The target is a gamma-butyrobetaine hydroxylase-like N-terminal domain-containing protein. Its binding site spans a group of strands and an adjoining helical surface.

Target sequence: MTTSTPNVTDLKLKRKSRILEISFDNGEQYQLTCEMLRVYSPSAEVHGHGNPKLVTHKKNVNITRIEPVGNYAVKIVFDDGHDTGLFSWQVLYDLATHQVELWEKYLARLRAEKASREPLIAMNIKYN

The binder is a nanobody of 124 residues, starting from this sequence: QVKLEESGGGLVQAGGSLRLSCAASERPSGAYASAWFRQAPGAEREFVAVITLLLGDTYYADSVKGRFTISRDNAKVTVYLQMNNLKREDTAVYFCAVGKTSSKRDDPEKYHYWGQGTQVTVSS

Backbone model:
Amino acid sequence: MTTSTPNVTDLKLKRKSRILEISFDNGEQYQLTCEMLRVYSPSAEVHGHGNPKLVTHKKNVNITRIEPVGNYAVKIVFDDGHDTGLFSWQVLYDLATHQVELWEKYLARLRAEKASREPLIAMNIKYN
Amino acid sequence: QVKLEESGGGLVQAGGSLRLSCAASERPSGAYASAWFRQAPGAEREFVAVITLLLGDTYYADSVKGRFTISRDNAKVTVYLQMNNLKREDTAVYFCAVGKTSSKRDDPEKYHYWGQGTQVTVSS
């Protein structure tokens, strides 16, 4: 068992492909989609009692800003306005190393709740 | 306990094709990428190809590029290596491996699970 999470050394945002590339001080490097980071964002909003809220319609979400928090985490700001997720090195490492299982779990939940990853249709709706 | 089992090896004439399969008994914890390595008698284990399991990005050793194709099934528990236009120098024991992807994708130390290998022999 490991009792120590490797530290993040580099974050590279690939905006065109919507991928965050994460390098750790143990020499490991991973790619995570912006969507996965959004879906599994560690915020109180997502981690309600019992079942976490199902996040939907985020297939094309992108990251607008990454802000360091101390020496152990980043806040990630998404272009849908979500900015309450604090991603510790442990959260990032767990997401990166378990991404296949977590993604399958998310897709299974989408099917069970008859929900969609597809972005909502963009419309020009004007209000006063 | 995770076990990887290769199949599809055998004897083939130069210019021929084989398709190797690697089945996992269960998806290993922390799996990010699956790779093929090979080892000829008296040689060190050599990187062949890798695929990232979720995103499907592939990388190949120069010696096999254009001739070999790595792929995976939808459940990501089986990984394949399609080997076309085989040459005598492709003769080796082929091992599948599962582990982490890093900037050193050809480094065996980045792979945590290994199969026992399947023999590929290319005759002239």

All structures and effects on binding described here are computed, and none has been measured. Residues are numbered sequentially along each chain, not by an antibody scheme.

The target's strands contribute Ile19 and Gly27 through Thr33, while its helices supply Met36 and much of the stretch from Ala96 to Glu104. In the starting binder's CDR1, Arg27 rests against target Val100 and forms a salt bridge with Glu104, and Tyr32 contacts target Tyr30 and Gln99 and hydrogen bonds to the Gln31 backbone. In CDR2, Leu54 lies against target Gln99 and Trp103. Each trial mutates the best design so far, the incumbent, and is compared with it.

## Trial 1: Positions 27 and 30

Arg27→Glu/Gly30→Trp ranks far worse, and the variant cannot be placed reliably on the target. Glutamate puts a negative charge where CDR1 paired with target Glu104, and tryptophan adds bulk where glycine grazed target Thr97 and His98. Repulsion, crowding or both could be responsible.

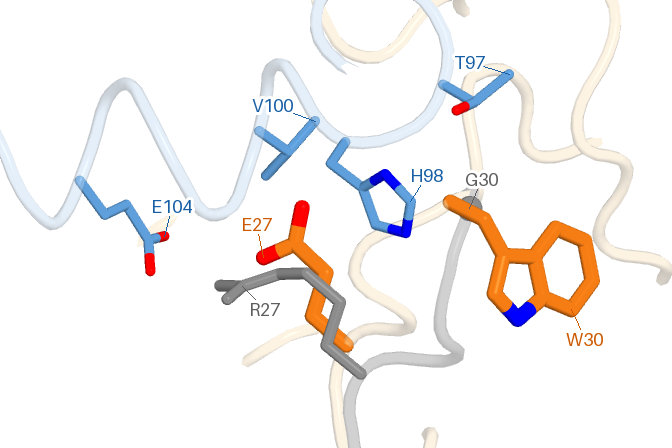
Arg27→Glu/Gly30→Trp is overlaid on the incumbent's pose, with old side chains gray, new ones orange, and target Thr97, His98, Val100 and Glu104 blue. Dashes in these pictures mark polar contacts in a single prediction; the text follows the consensus of the predictions, so the two can differ.

## Trial 2: Position 103

With Ser103→Asp, computed binding goes down sharply. This CDR3 serine only brushes target Gln29, and the variant yields no dependable structure. One possibility is that the new carboxylate is unwelcome near target Glu28.

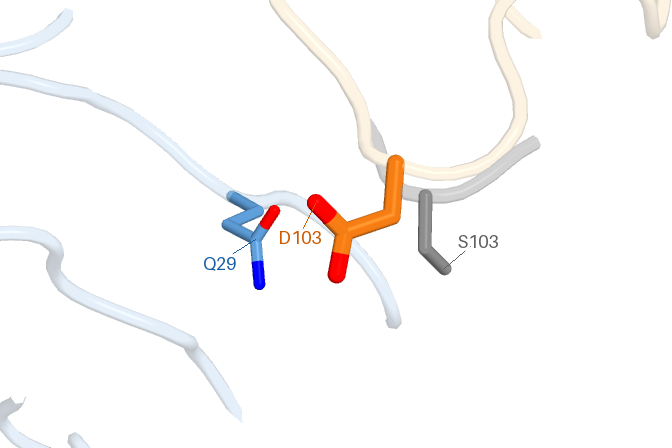
Ser103→Asp is overlaid on the incumbent's pose beside target Gln29.

## Trial 3: Positions 30 and 101

Gly30→Phe/Thr101→Val is predicted to weaken binding greatly, leaving the binding mode uncertain. A ring may not fit beside target Thr97 and His98, while valine removes a CDR3 hydroxyl near target Gln29. The two effects cannot be separated.

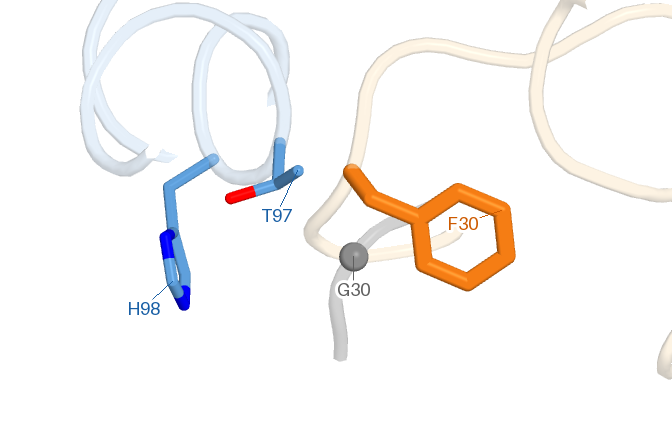
Gly30→Phe is shown with target Thr97 and His98.

## Trial 4: Position 29

Ser29→Asn is predicted to destabilize the complex severely. The serine makes only glancing contact with target His98, and no reliable pose emerges for asparagine, so the contacts do not explain the loss.

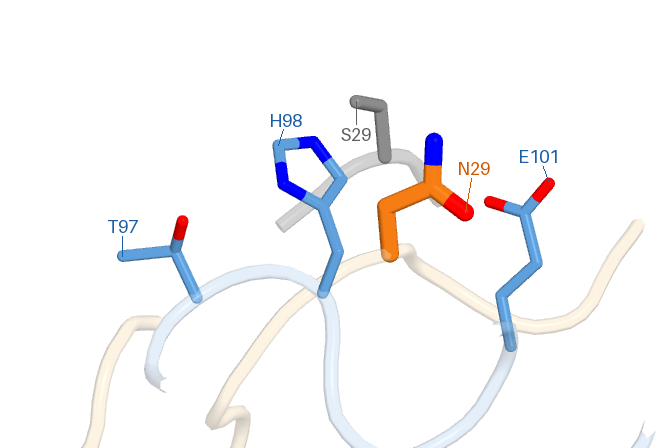
Ser29→Asn is overlaid on the incumbent's pose near target Thr97, His98 and Glu101.

## Trial 5: Positions 30 and 55

Gly30→Val/Leu55→Asp ranks far worse and has no trustworthy pose. Binder Leu55 sits loosely by target Ile19, Gln31 and Thr33, a partly nonpolar patch where a charge would probably be costly to desolvate. Valine may also restrict a CDR1 backbone that glycine left free.

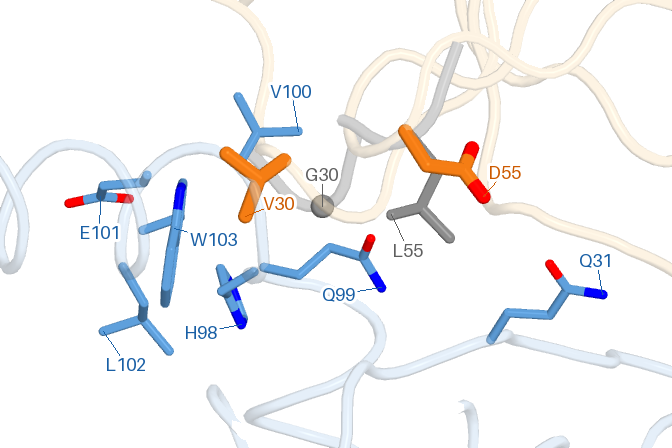
Gly30→Val/Leu55→Asp is overlaid on the incumbent's pose with target Gln31 and His98 through Trp103.

## Trial 6: Positions 55 and 103

With Leu55→Ile/Ser103→Asn, computed binding goes up, and the variant becomes the incumbent. Isoleucine settles against target Ile19, Gln31 and Thr33, which leucine only skimmed, suggesting that branching nearer the backbone suits this patch. Binder Asn103 lightly touches target Gly27 as well as Gln29, so it may also contribute.

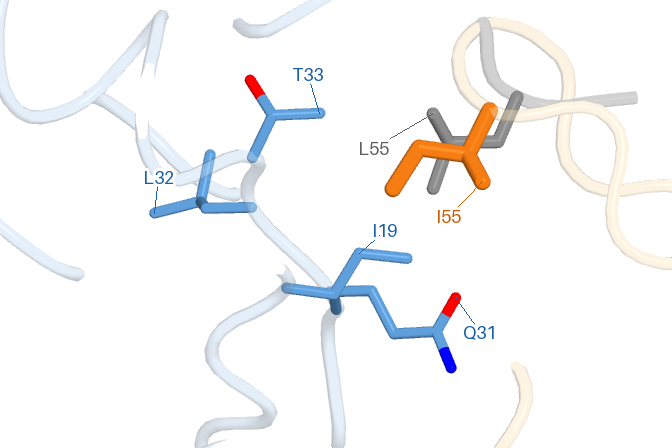
Leu55→Ile is shown with target Ile19, Gln31, Leu32 and Thr33.

## Trial 7: Positions 54 and 103

Leu54→Ile/Asn103→Trp is predicted to weaken binding substantially, and its placement is uncertain. Changing the branching of binder Leu54 may spoil its fit against target Gln99 and Trp103. Alternatively, tryptophan may be too large for the space by target Gly27 and Gln29.

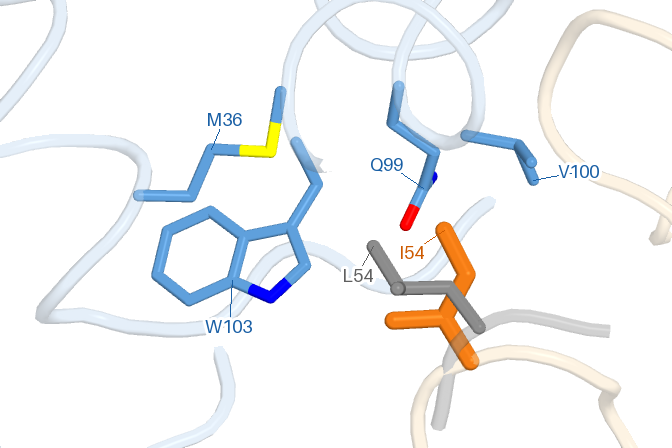
Leu54→Ile is shown with target Met36, Gln99, Val100 and Trp103.

## Trial 8: Positions 30 and 55

Gly30→Asn/Ile55→Leu ranks far worse. Asparagine gains a hydrogen bond to target His98, but the restored leucine retains only target Gln31, giving up Ile19 and Thr33. Lost packing plausibly outweighs the new bond, although asparagine may carry a cost of its own.

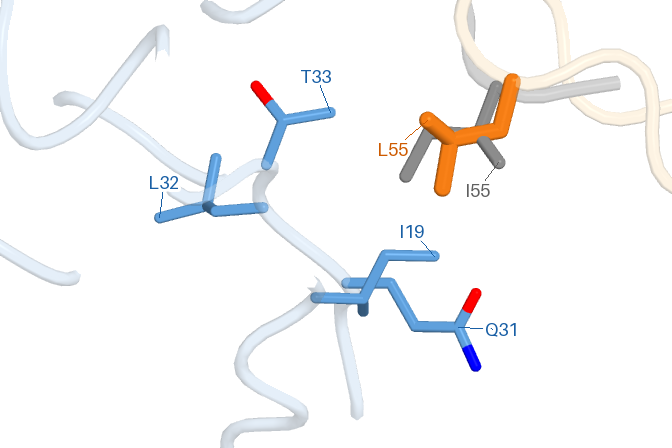
Ile55→Leu is shown with target Ile19, Gln31, Leu32 and Thr33.

## Trial 9: Positions 30 and 32

Gly30→Ser/Tyr32→Thr is predicted to stabilize the complex, and both mutations are kept. Serine just reaches target Thr97. Threonine preserves the contacts with target Tyr30 and Gln99 but lacks tyrosine's hydrogen bond to the Gln31 backbone.

The gains appear in CDR2: binder Leu53 now meets target Val100, and binder Leu54 adds target Leu32 and Met36, although binder Ile55 loses target Thr33. Removing the bulky ring may let the neighboring loop seat more closely, but serine's share is unknown.

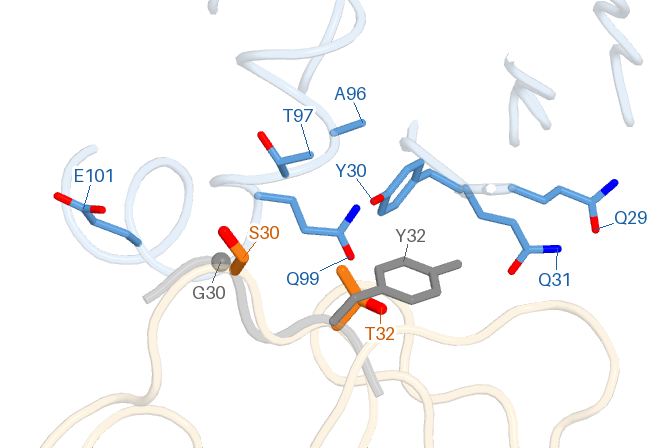
Gly30→Ser/Tyr32→Thr is shown with target residues including Tyr30, Gln31, Thr97 and Gln99.

## Trial 10: Positions 32 and 54

Thr32→Ser/Leu54→Arg sends computed binding down steeply, with no convincing pose. Binder Leu54 nestles among target Leu32, Met36, Gln99 and Trp103, largely hydrophobic surroundings that probably suit arginine poorly. Serine also removes a methyl group beside target Tyr30 and Gln99.

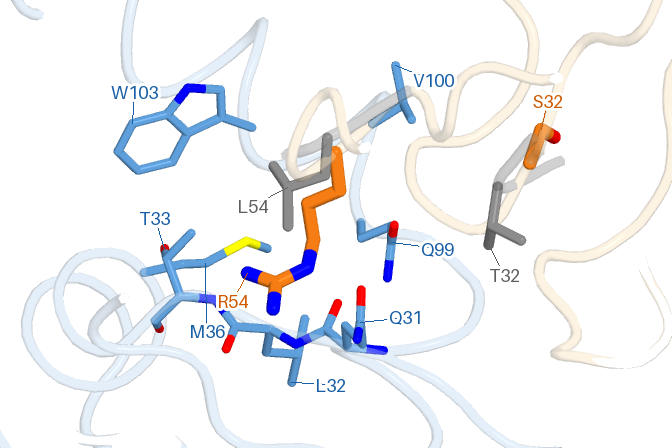
Thr32→Ser/Leu54→Arg is overlaid on the incumbent's pose with target residues including Leu32, Met36, Gln99 and Trp103.

## Trial 11: Positions 55 and 102

Ile55→Val/Ser102→Tyr ranks about the same, so the incumbent stays. Valine, β-branched like isoleucine, keeps the contacts with target Ile19 and Gln31. Tyrosine trades serine's hydrogen bond to the target Gln29 backbone for packing against Gln29 and Gln31. Both mutations may be neutral, or their effects may cancel.

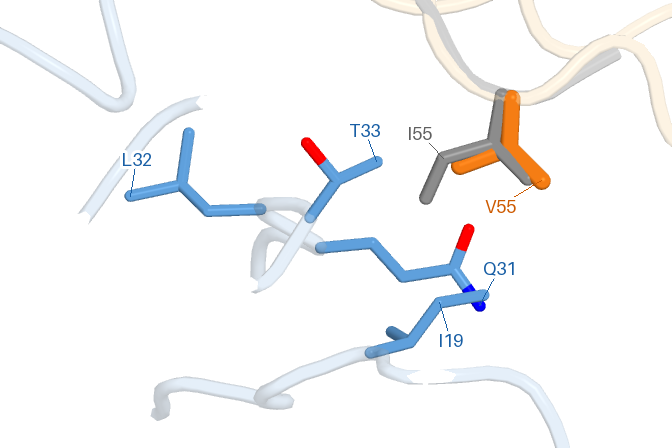
Ile55→Val is shown with target Ile19, Gln31, Leu32 and Thr33.

## Trial 12: Positions 30 and 102

Ser30→Asn/Ser102→Glu is predicted to destabilize the complex greatly, and the new contacts cannot be assigned. Glutamate replaces a serine bonded to the target Gln29 backbone and may be repelled by neighboring Glu28. Asparagine near target Thr97 is also suspect, since it appears in trial 8 too.

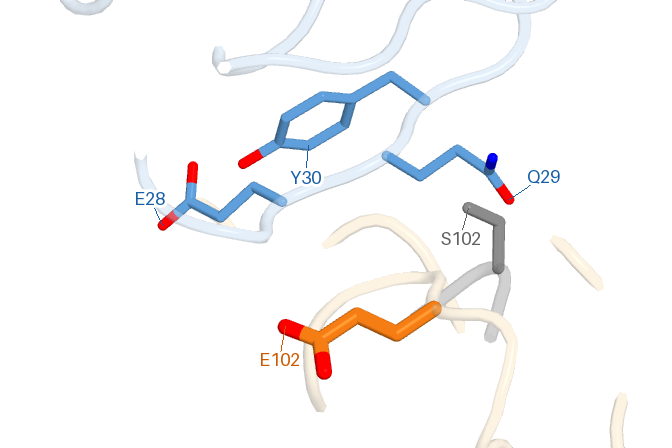
Ser102→Glu is overlaid on the incumbent's pose with target Glu28, Gln29 and Tyr30.

## Trial 13: Position 32

Thr32→Ile is predicted to strengthen binding and is carried forward. Isoleucine retains target Tyr30 and Gln99 and adds Thr97, probably because it keeps threonine's branched shape while offering more nonpolar surface.

The effects extend elsewhere. Binder Arg27 now lies against target Glu104, binder Ser102 makes a backbone-to-backbone hydrogen bond with target Gln29, and binder Asn103 bonds to the backbone of target Gly27.

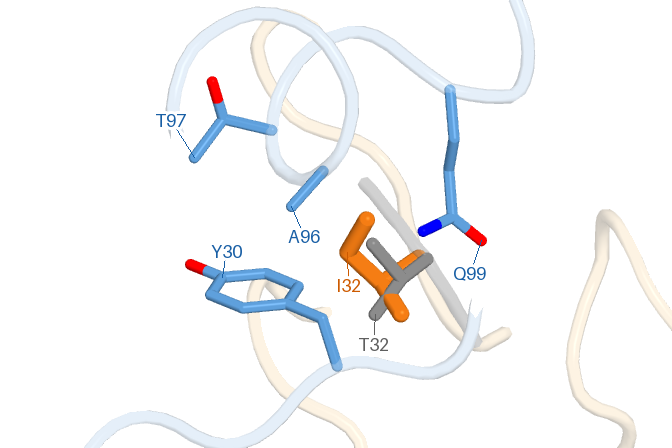
Thr32→Ile is shown with target Tyr30, Ala96, Thr97 and Gln99.

## Trial 14: Positions 30 and 103

Ser30→Thr/Asn103→Gly ranks far worse. Threonine leans on target His98, whereas serine brushed Thr97. Glycine gives up both the hydrogen bond to target Gly27 and the contact with Gln29. Binder Arg27 also loses target Glu101 and Glu104, and binder Ile32 loses target Tyr30, suggesting that the interface loosens broadly.

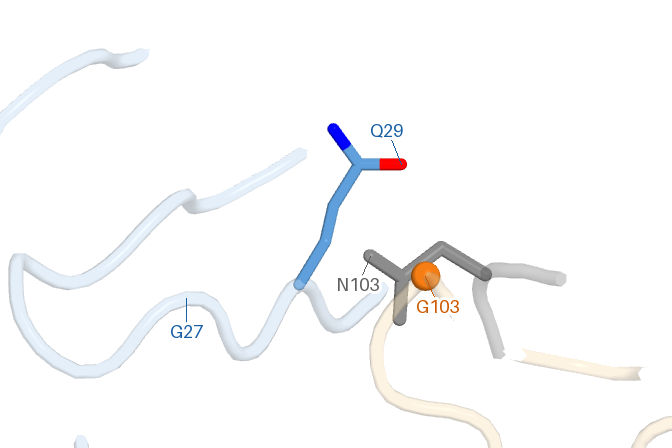
Asn103→Gly is shown with target Gly27 and Gln29.

## Trial 15: Positions 27 and 105

With Arg27→Pro/Arg105→Asp, computed binding goes far down and no clear pose remains. Proline removes the long side chain lying across target Val100, Glu101 and Glu104, and may distort CDR1. Binder Arg105 has no persistent target contact, so any effect there may come through overall charge or CDR3 shape.

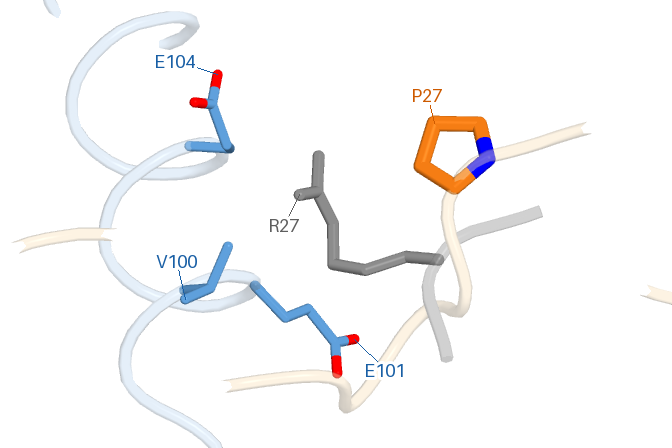
Arg27→Pro is overlaid on the incumbent's pose with target Val100, Glu101 and Glu104.

## Trial 16: Positions 30 and 103

Ser30→Thr/Asn103→Lys leaves computed binding essentially unchanged, and neither mutation is kept. Threonine makes fuller contact with target Thr97. Lysine stays against target Gln29, although the bond to target Gly27 and binder Ser102's backbone bond to Gln29 disappear.

This variant differs from that of trial 14 only at binder position 103, which points to glycine as the cause of that loss. A side chain against target Gln29 seems to matter more than the bond to Gly27.

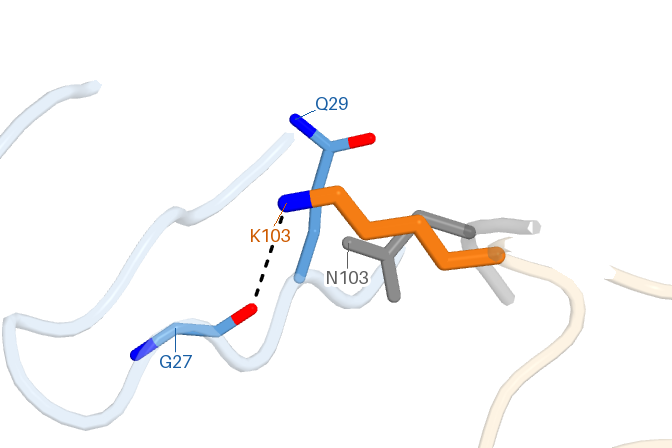
Asn103→Lys is shown with target Gly27 and Gln29.

## The final design

The best design is that of trial 13. It carries Gly30→Ser/Tyr32→Ile/Leu55→Ile/Ser103→Asn, ranks far better than the start, and has a confidently predicted interface.

Final sequence: QVKLEESGGGLVQAGGSLRLSCAASERPSSAIASAWFRQAPGAEREFVAVITLLIGDTYYADSVKGRFTISRDNAKVTVYLQMNNLKREDTAVYFCAVGKTSNKRDDPEKYHYWGQGTQVTVSS

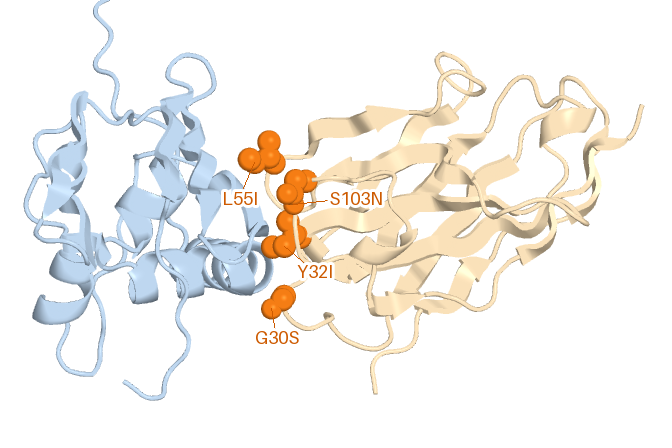
The final complex is shown with the target pale blue, the binder pale orange, and side chains that differ from the start as orange spheres.

## What the target wants

The predictions favor an aliphatic center. Binder Ile32 fits against target Tyr30, Thr97 and Gln99, and binder Leu54 against target Leu32, Met36, Gln99 and Trp103. A β-branched residue at binder position 55 covers target Ile19 and Gln31, while binder Leu53 meets target Val100.

Polar residues flank this center. Binder Arg27 spans target Val100, Glu101 and Glu104, with framework Asn74 also contacting Val100 and Glu104. In CDR3, Thr101, Ser102 and Asn103 hydrogen bond to the target backbone at Gln29 and Gly27. Binder position 103 appears to accept asparagine or lysine, and position 30 a small residue such as serine or threonine.

The predictions disfavor aspartate or glycine at binder position 103 and asparagine at 29. Paired mutations argue, less firmly, against bulk at 30 and against replacing Arg27 or Leu54. Every variant that adds an acidic residue ranks far worse, consistent with the site's glutamates, though only Ser103→Asp tests such a change alone.